Biochemist: An arginine stands out on one strand of this target, a dynein light chain from Collembola, within reach of the binder's acidic side chains.

The target sequence is: MQAAAQPQAEAEQETEKKAIAAYPIVRYTDVPEETKADIVDTITGAVERFGADYDLAAKLIKEDMDRTYGPHWHAVVGESFGYEVTHQNNHIMYMFFLGNLGILVWKNC

The starting design, an 85-residue minibinder, is: GEIIGGFLALGLRVEKLSDGSWLLIAVFRQMSDREISEVAPYLIRRVLKAARKNGLHESRIPYVEVKDLDENHLRITAYAVPPPQ

Predicted structure:
């Protein structure tokens, strides 16, 4: 009884948490206002397809950014990291998605 | 100020923009990234409620944006936009 109720309650709680945390939070960016939503959509689209595999998500984000916005993008996907990178002006975004997933993209060269 | 999700909003505005979207702007004392993630859904619900109440029944939130105003305050902005056509 406890085990059966516990998995169902956990699934409902997880569904609510995903719904509440589904909105991306842009914590820092210098990209132009008109491109923010497009970049966010590119990143979240890749993460939603492959979010459980952080290496693959980072690869897909970088590839999508290179294809759409020109070459030399870099991506880091993970939980709880600090960063310090050199980047071209107007070419960095740090965001949270799904509550605890941190995503950093930037362009240099 | 108003309490939203357990956090005191020092300023809160909800406005309709000329393109038909809705904007919520809230000011808080500095918050950790975890606290920002906890309050954001409540702000999202507030701007969606305002949009629905005023006839925008289908809307989306492209993202929530955070900006540090100074060492003691931050601003959170949420948009409810019409779906793309």
């Amino acid at each position: 009884m406890q085990a059966a109720a516990q998995p169902q309650a956990e699934a409902e709680q997880e569904t609510e948490k995903k719904a509440i945390a589904a909105y991306p939070i842009v914590r820092y960016t210098d990209v132009p206002e008109e491109t923010k939503a497009d970049i966010v959509d590119t990143i979240t689209g890749a993460v939603e397809r492959f979010g459980a595999d952080y290496d693959l998500a980072a690869k897909l984000i970088k590839e999508d950014m290179d294809r759409t916005y020109g070459p030399h993008w870099h991506a880091v996907v993970g939980e709880s990291f600090g960063y310090e990178v050199t980047h071209q002006n107007n070419h960095i975004m740090y965001m949270f998605f799904l509550g605890n997933l941190g995503i950093l993209v930037w362009k240099n060269c | 100020g108003e309490i939203i999700g357990g956090f005191l909003a020092l300023g809160l505005r909800v406005e309709k923009l000329s393109d038909g979207s809705w904007l919520l702007i809230a000011v808080f004392r500095q918050m950790s990234d975890r606290e920002i993630s906890e309050v954001a859904p409540y702000l999202i619900r507030r701007v969606l409620k305002a949009a629905r109440k005023n006839g925008l029944h289908e809307s989306r939130i492209p993202y929530v944006e955070v900006k540090d105003l100074d060492e003691n305050h931050l601003r959170i902005t949420a948009y409810a936009v019409p779906p793309p056509q």

How do they meet?

Structural biologist: All the structures and outcomes here are computed, and none has been measured. That arginine, target Arg27, forms salt bridges with binder Asp33 and Asp68. The binder's fourth strand pairs with the target through backbone hydrogen bonds, from Val64 to target Pro24 and Val26, and from Val66 to target Val26. Beside them, binder Tyr63 lies against target Pro24, Val26, Lys36, Ala37 and Val40. The binder's first helix covers target Ile20, Tyr23 and Phe96.

Biochemist: What happens with K67Y and Y79N, in the binder's fourth and fifth strands?

Structural biologist: The predicted effect is strongly negative. Binder Lys67 has no steady target contact and Tyr79 only grazes target Glu33, yet the mutant cannot be placed reliably on the target. The contacts don't explain this, and neither substitution can be blamed alone. The starting design stays.

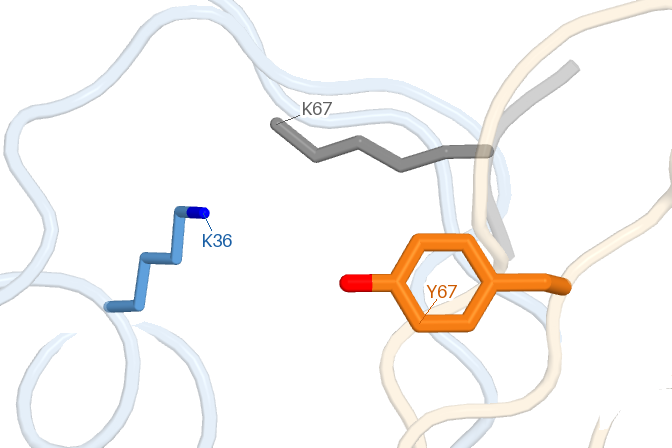
K67Y near target Lys36, with the mutant laid onto the earlier pose, the old side chain gray, the new one orange and target residues blue. Throughout, dashed lines are the polar contacts of just the one model drawn; some don't hold up in repeat predictions, and the text doesn't count them.

Biochemist: And S37M, in the first helix?

Structural biologist: It comes out ahead in the prediction. Binder Ser37 only brushes target Ile25 and Gly99, whereas methionine rests against target Phe96. A longer, nonpolar side chain probably suits this hydrophobic patch better than a small hydroxyl does. This becomes the best design so far.

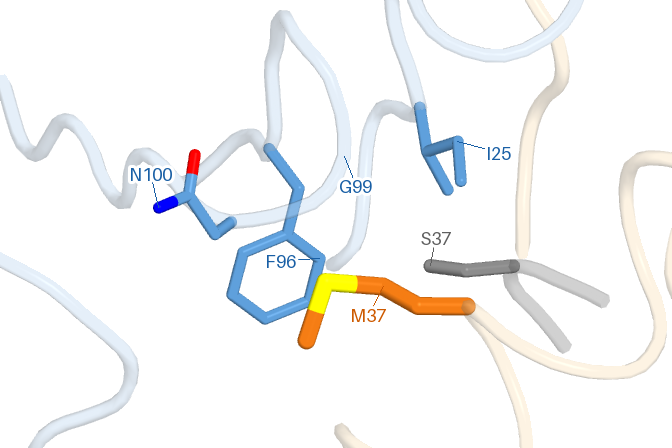
S37M with target Ile25, Phe96, Gly99 and Asn100.

Biochemist: What does I61M do, in the loop before the fourth strand?

Structural biologist: It gives a predicted gain and is carried forward. Binder Ile61 touches target Tyr23, while methionine reaches target Pro24 and Phe97, perhaps because it is not branched next to the backbone. Binder Arg60 also gains salt bridges to target Asp38 and Asp41, and binder Met37 picks up target Ile25, though binder Ile44 loses target Ile20. The benefit may come partly from how the whole loop settles.

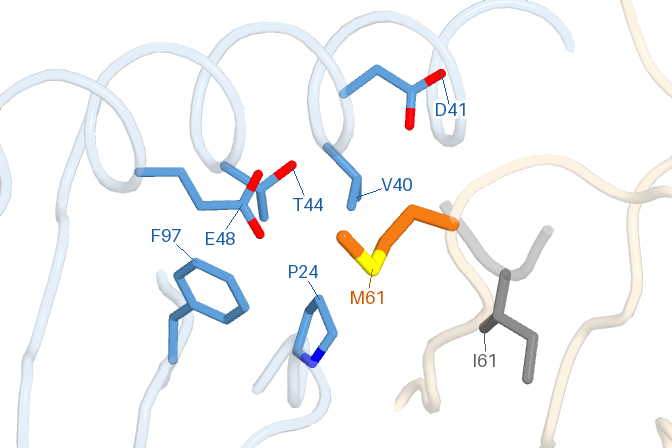
I61M with target Pro24, Val40, Asp41, Thr44, Glu48 and Phe97, the earlier binder laid onto the mutant's pose.

Biochemist: How about V66Q, in the fourth strand itself?

Structural biologist: The modelled interaction gets much weaker. Binder Val66 makes a backbone hydrogen bond with target Val26 and leans on target Arg27, but glutamine hardly reaches either. The pose shifts, and the binder's helix loses contacts with target Ile25 and Phe96. A new salt bridge from binder Arg75 to target Glu33 comes with a like charge nearby, target Lys36. Valine favors strand geometry and probably helps hold the pairing in place, so it stays.

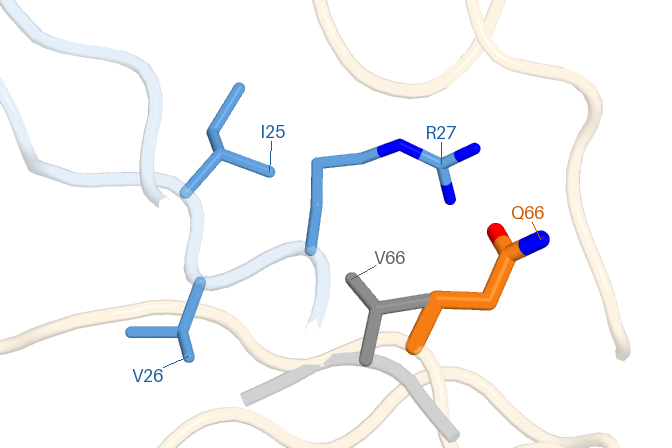
V66Q with target Ile25, Val26 and Arg27.

Biochemist: What about R45E in the helix, with P84R near the C terminus?

Structural biologist: That mutant ranks better, and both substitutions join the best design so far. Binder Arg45 just skims target Ile20, and glutamate makes no lasting contact. Binder Pro84 has no regular partner, but arginine there forms a salt bridge with target Asp38. More positive charge beside the target's acidic helix is a plausible explanation, although this mutant cannot separate the two effects.

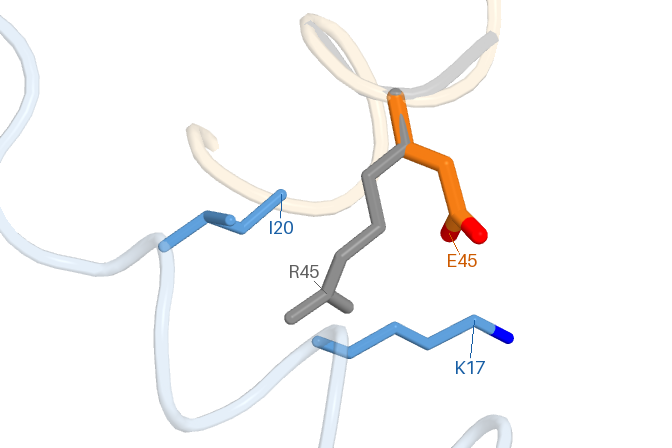
R45E with target Lys17 and Ile20, the earlier binder laid onto the mutant's pose.

Biochemist: How does the helix take D33M?

Structural biologist: The prediction is essentially unchanged. Binder Asp33 pairs with target Arg27 and touches target Phe96. Methionine gives up the salt bridge, keeps Phe96 and adds target Ile25. Nonpolar contact seems to make up for the lost charge pair, and the aspartate is kept.

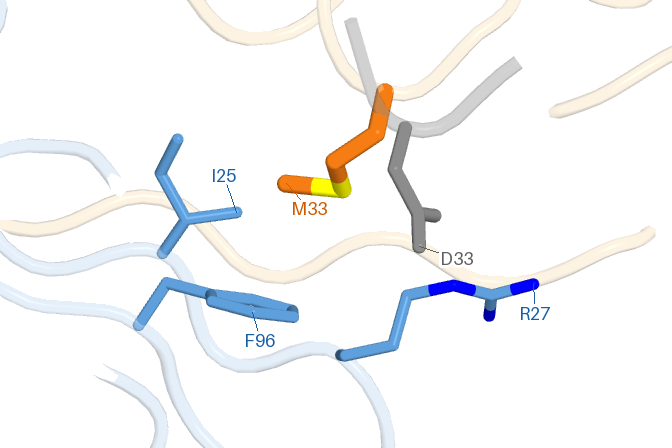
D33M with target Ile25, Arg27 and Phe96.

Biochemist: And shortening the acid at position 45, with E45D?

Structural biologist: It ranks about the same. Neither acid holds a contact with the target, so side-chain length probably matters little here. Binder Arg60 loses its contact with target Ala37 at no evident cost. Glutamate stays.

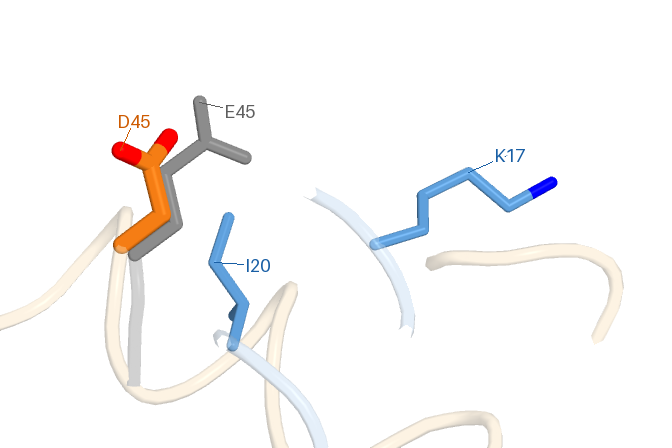
E45D with target Lys17 and Ile20.

Biochemist: What comes of P62F, in the loop leading into the fourth strand?

Structural biologist: A large predicted loss. Phenylalanine touches target Tyr23 just as binder Pro62 does, but its surroundings change. Binder Met61 gains target Val40 and Asp41, while binder Met37, Ala40 and Arg60 lose target Gly99, Ile25 and Ala37, respectively. Proline's ring restricts the backbone, so it may be setting the shape of this loop. It is retained.

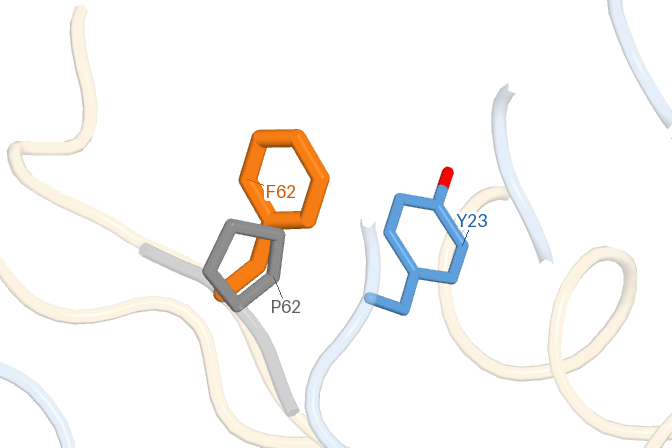
P62F with target Tyr23.

Biochemist: What about Y42F in the helix, together with R84K?

Structural biologist: The predicted effect is neutral, and neither is adopted. Binder position 42 makes no steady target contact with either ring. Lysine at 84 keeps the salt bridge to target Asp38, which suggests that either positive side chain can serve.

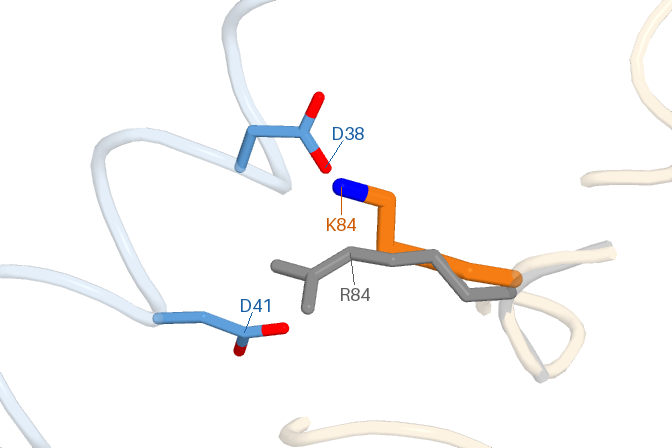
R84K with target Asp38 and Asp41.

Biochemist: Back in the loop, how does M61L fare?

Structural biologist: It comes out level in the prediction. Leucine keeps the contacts that binder Met61 now has with target Tyr23, Pro24 and Phe97, and adds target Thr44. Binder Tyr79 also gains a hydrogen bond to target Lys36. Both side chains are aliphatic and unbranched at the first carbon, which may be why they fit similarly. Methionine remains.

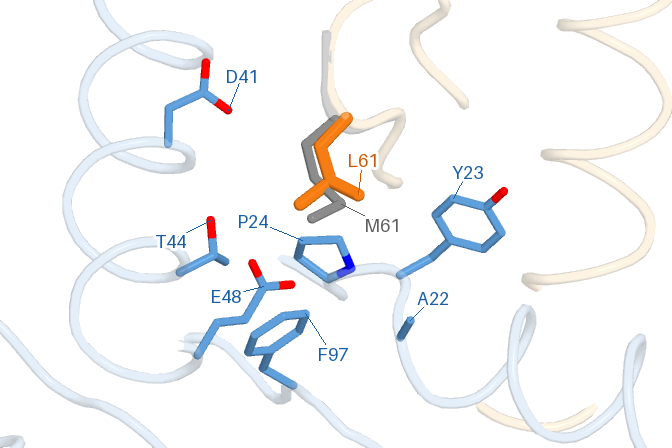
M61L with target Ala22, Tyr23, Pro24, Asp41, Thr44, Glu48 and Phe97.

Biochemist: And removing the charge at 45, with E45Q?

Structural biologist: The modelled interaction holds steady. Binder Glu45 has no stable partner, and glutamine merely brushes target Ile20. A negative charge seems unnecessary here, which points indirectly to P84R in the earlier pair, though losing Arg45 could also have helped. The best design so far is unchanged.

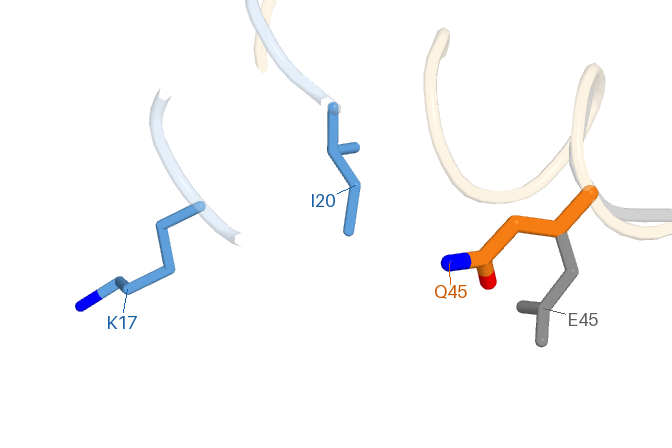
E45Q with target Lys17 and Ile20.

Biochemist: What happens with A40L and E45R, both in the helix?

Structural biologist: The mutant comes out behind in the prediction and is set aside. Leucine touches target Ile25, as binder Ala40 does, and the restored arginine makes no steady contact. However, binder Asp33 and Met37 lose target Phe96, and binder Ile36 loses target Ile25. The bulkier leucine may prop the helix away from the target, but the arginine could share the blame.

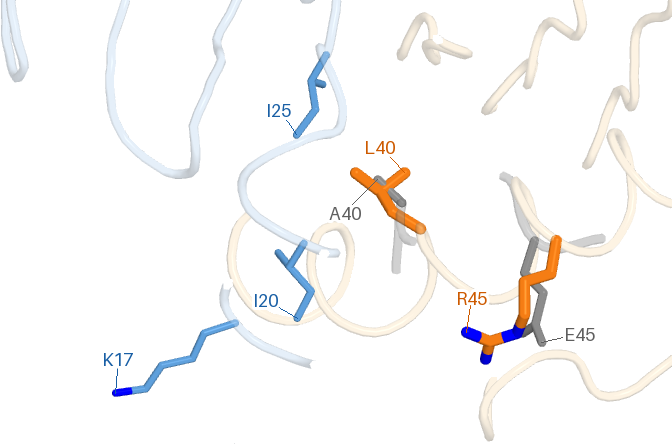
A40L and E45R with target Lys17, Ile20 and Ile25.

Biochemist: How does the loop respond to P62L?

Structural biologist: It ranks worse, so proline stays. Leucine only grazes target Tyr23, which binder Pro62 rests against, and Pro24. Binder Met61 leaves target Pro24 and Phe97 for target Ala37, Val40 and Asp41, and binder Arg60 loses Ala37. Both replacements for proline alter its neighbors' contacts, supporting a role in shaping the loop.

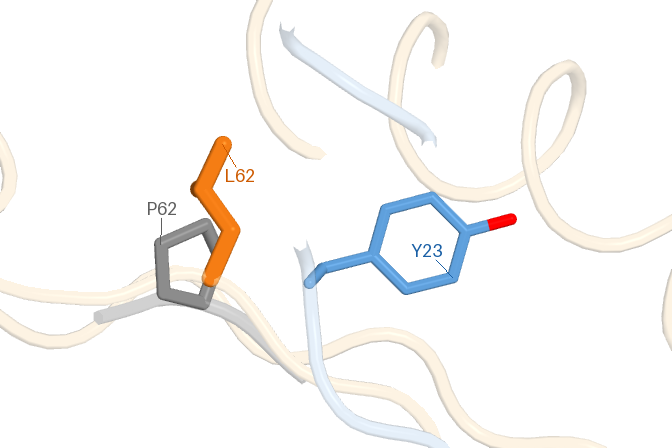
P62L with target Tyr23.

Biochemist: And an aromatic ring next door, M61F?

Structural biologist: The predicted effect is negative. Phenylalanine gives up the contacts of binder Met61 with target Tyr23, Pro24 and Phe97, and lies on target Ala37, Val40 and Asp41 instead. Binder Arg60 again loses Ala37. The rigid ring probably cannot fit where methionine and leucine do, and it is not kept.

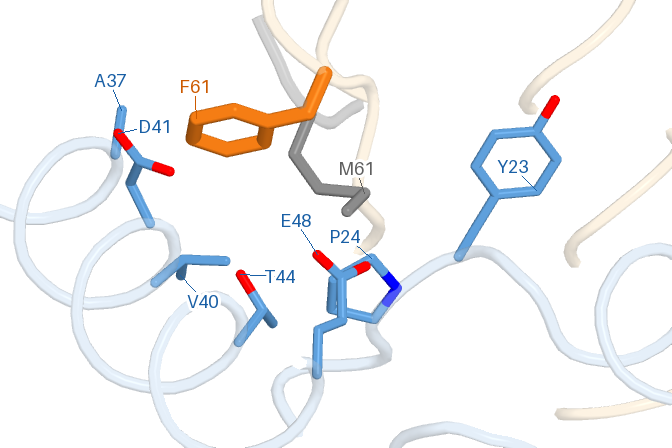
M61F with target Tyr23, Pro24, Ala37, Val40, Asp41, Thr44 and Glu48.

Biochemist: What does R60W do in the same loop?

Structural biologist: The modelled interaction gets weaker. Binder Arg60 lies over target Ala37 and forms salt bridges with target Asp38 and Asp41, whereas tryptophan finds no steady partner. Binder Met61 also slips from target Pro24 and Phe97 toward Ala37 and Asp41. An uncharged ring seems a poor match for this acidic surface, and arginine stays.

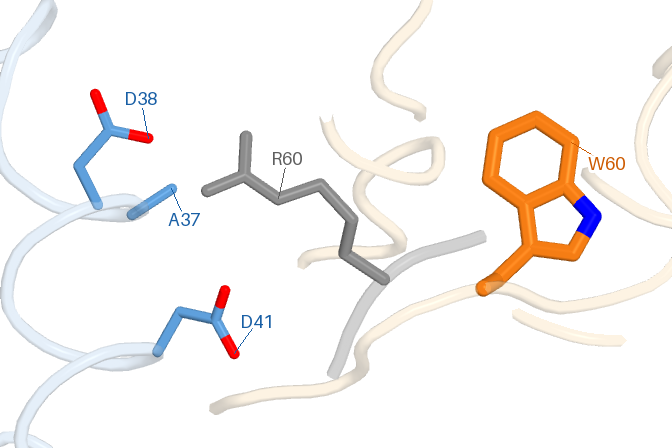
R60W with target Ala37, Asp38 and Asp41.

Biochemist: And a flexible side chain there, R60M?

Structural biologist: It falls far behind in the prediction and is dropped. Methionine keeps none of the arginine's contacts. Binder Met61 again leaves target Pro24, binder Met37 loses target Gly99, and binder Pro41 loses target Ile20. Since both a bulky and a slender neutral residue do worse, the positive charge is probably what matters. The contacts don't clearly explain why methionine costs more.

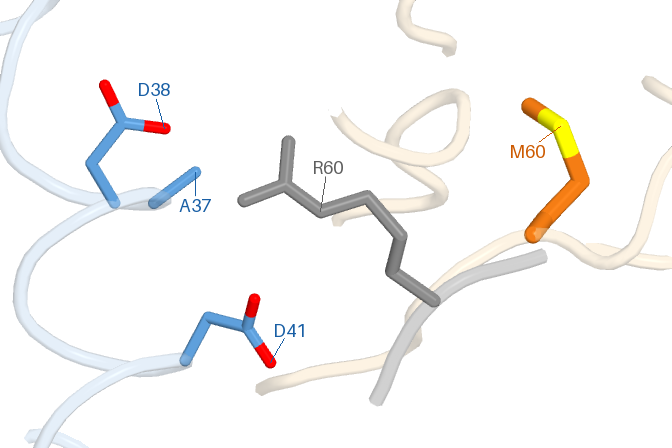
R60M with target Ala37, Asp38 and Asp41.

Biochemist: What about Y63D, in the fourth strand?

Structural biologist: The result is a large predicted loss, so tyrosine stays. Binder Tyr63 covers target Pro24, Val26, Ala37 and Val40, and aspartate holds on to none of them. Binder Ile36 and Met37 also lose target Ile25, and new contacts, including a salt bridge from binder Arg52 to target Glu16, do not compensate. A short, charged side chain presumably cannot cover this nonpolar patch and is costly to bury there.

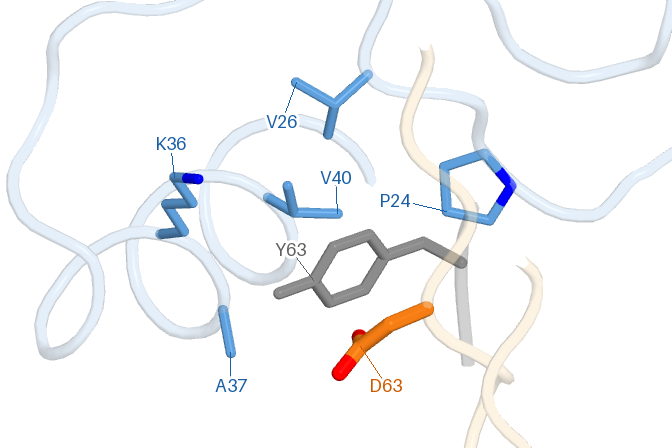
Y63D with target Pro24, Val26, Lys36, Ala37 and Val40.

Biochemist: Which design is best overall?

Structural biologist: The one carrying S37M, R45E, I61M and P84R. It ranks far better than the starting design, and its interface is predicted with confidence.

Its sequence is: GEIIGGFLALGLRVEKLSDGSWLLIAVFRQMSDREIMEVAPYLIERVLKAARKNGLHESRMPYVEVKDLDENHLRITAYAVPPRQ

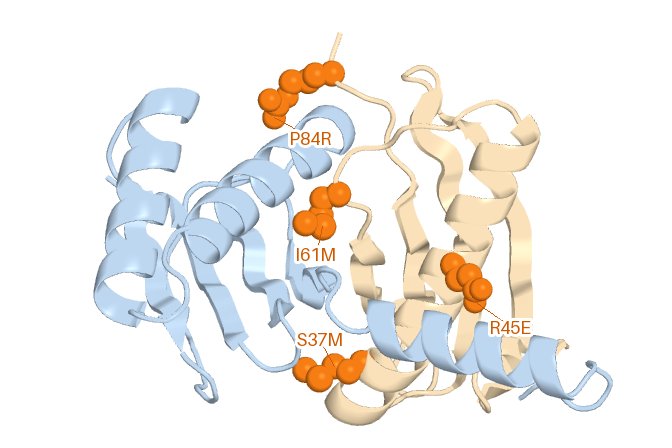
The whole final complex, with the target pale blue, the binder pale orange and the side chains that differ from the start as orange spheres.

Biochemist: So what does this target want from a binder?

Structural biologist: The predictions favor a strand paired with target Pro24 and Val26 through binder Val64 and Val66, with an aromatic side chain like Tyr63 covering the adjacent nonpolar patch. In the preceding loop, they favor arginine at 60 facing target Asp38 and Asp41, methionine or leucine at 61 against target Tyr23, Pro24 and Phe97, and proline at 62. Arginine or lysine at 84 can also pair with target Asp38.

On the binder's helix, they favor methionine at 37 over target Ile25 and Phe96, and possibly a small residue at 40. Position 33 accepts aspartate or methionine, and 45 accepts either acid or glutamine.

They disfavor a neutral residue at 60, an aromatic ring at 61, replacing Pro62, aspartate at 63 and glutamine at 66. Changing binder Lys67 and Tyr79 together also brings a large predicted loss, so a residue with little target contact is not necessarily free to vary.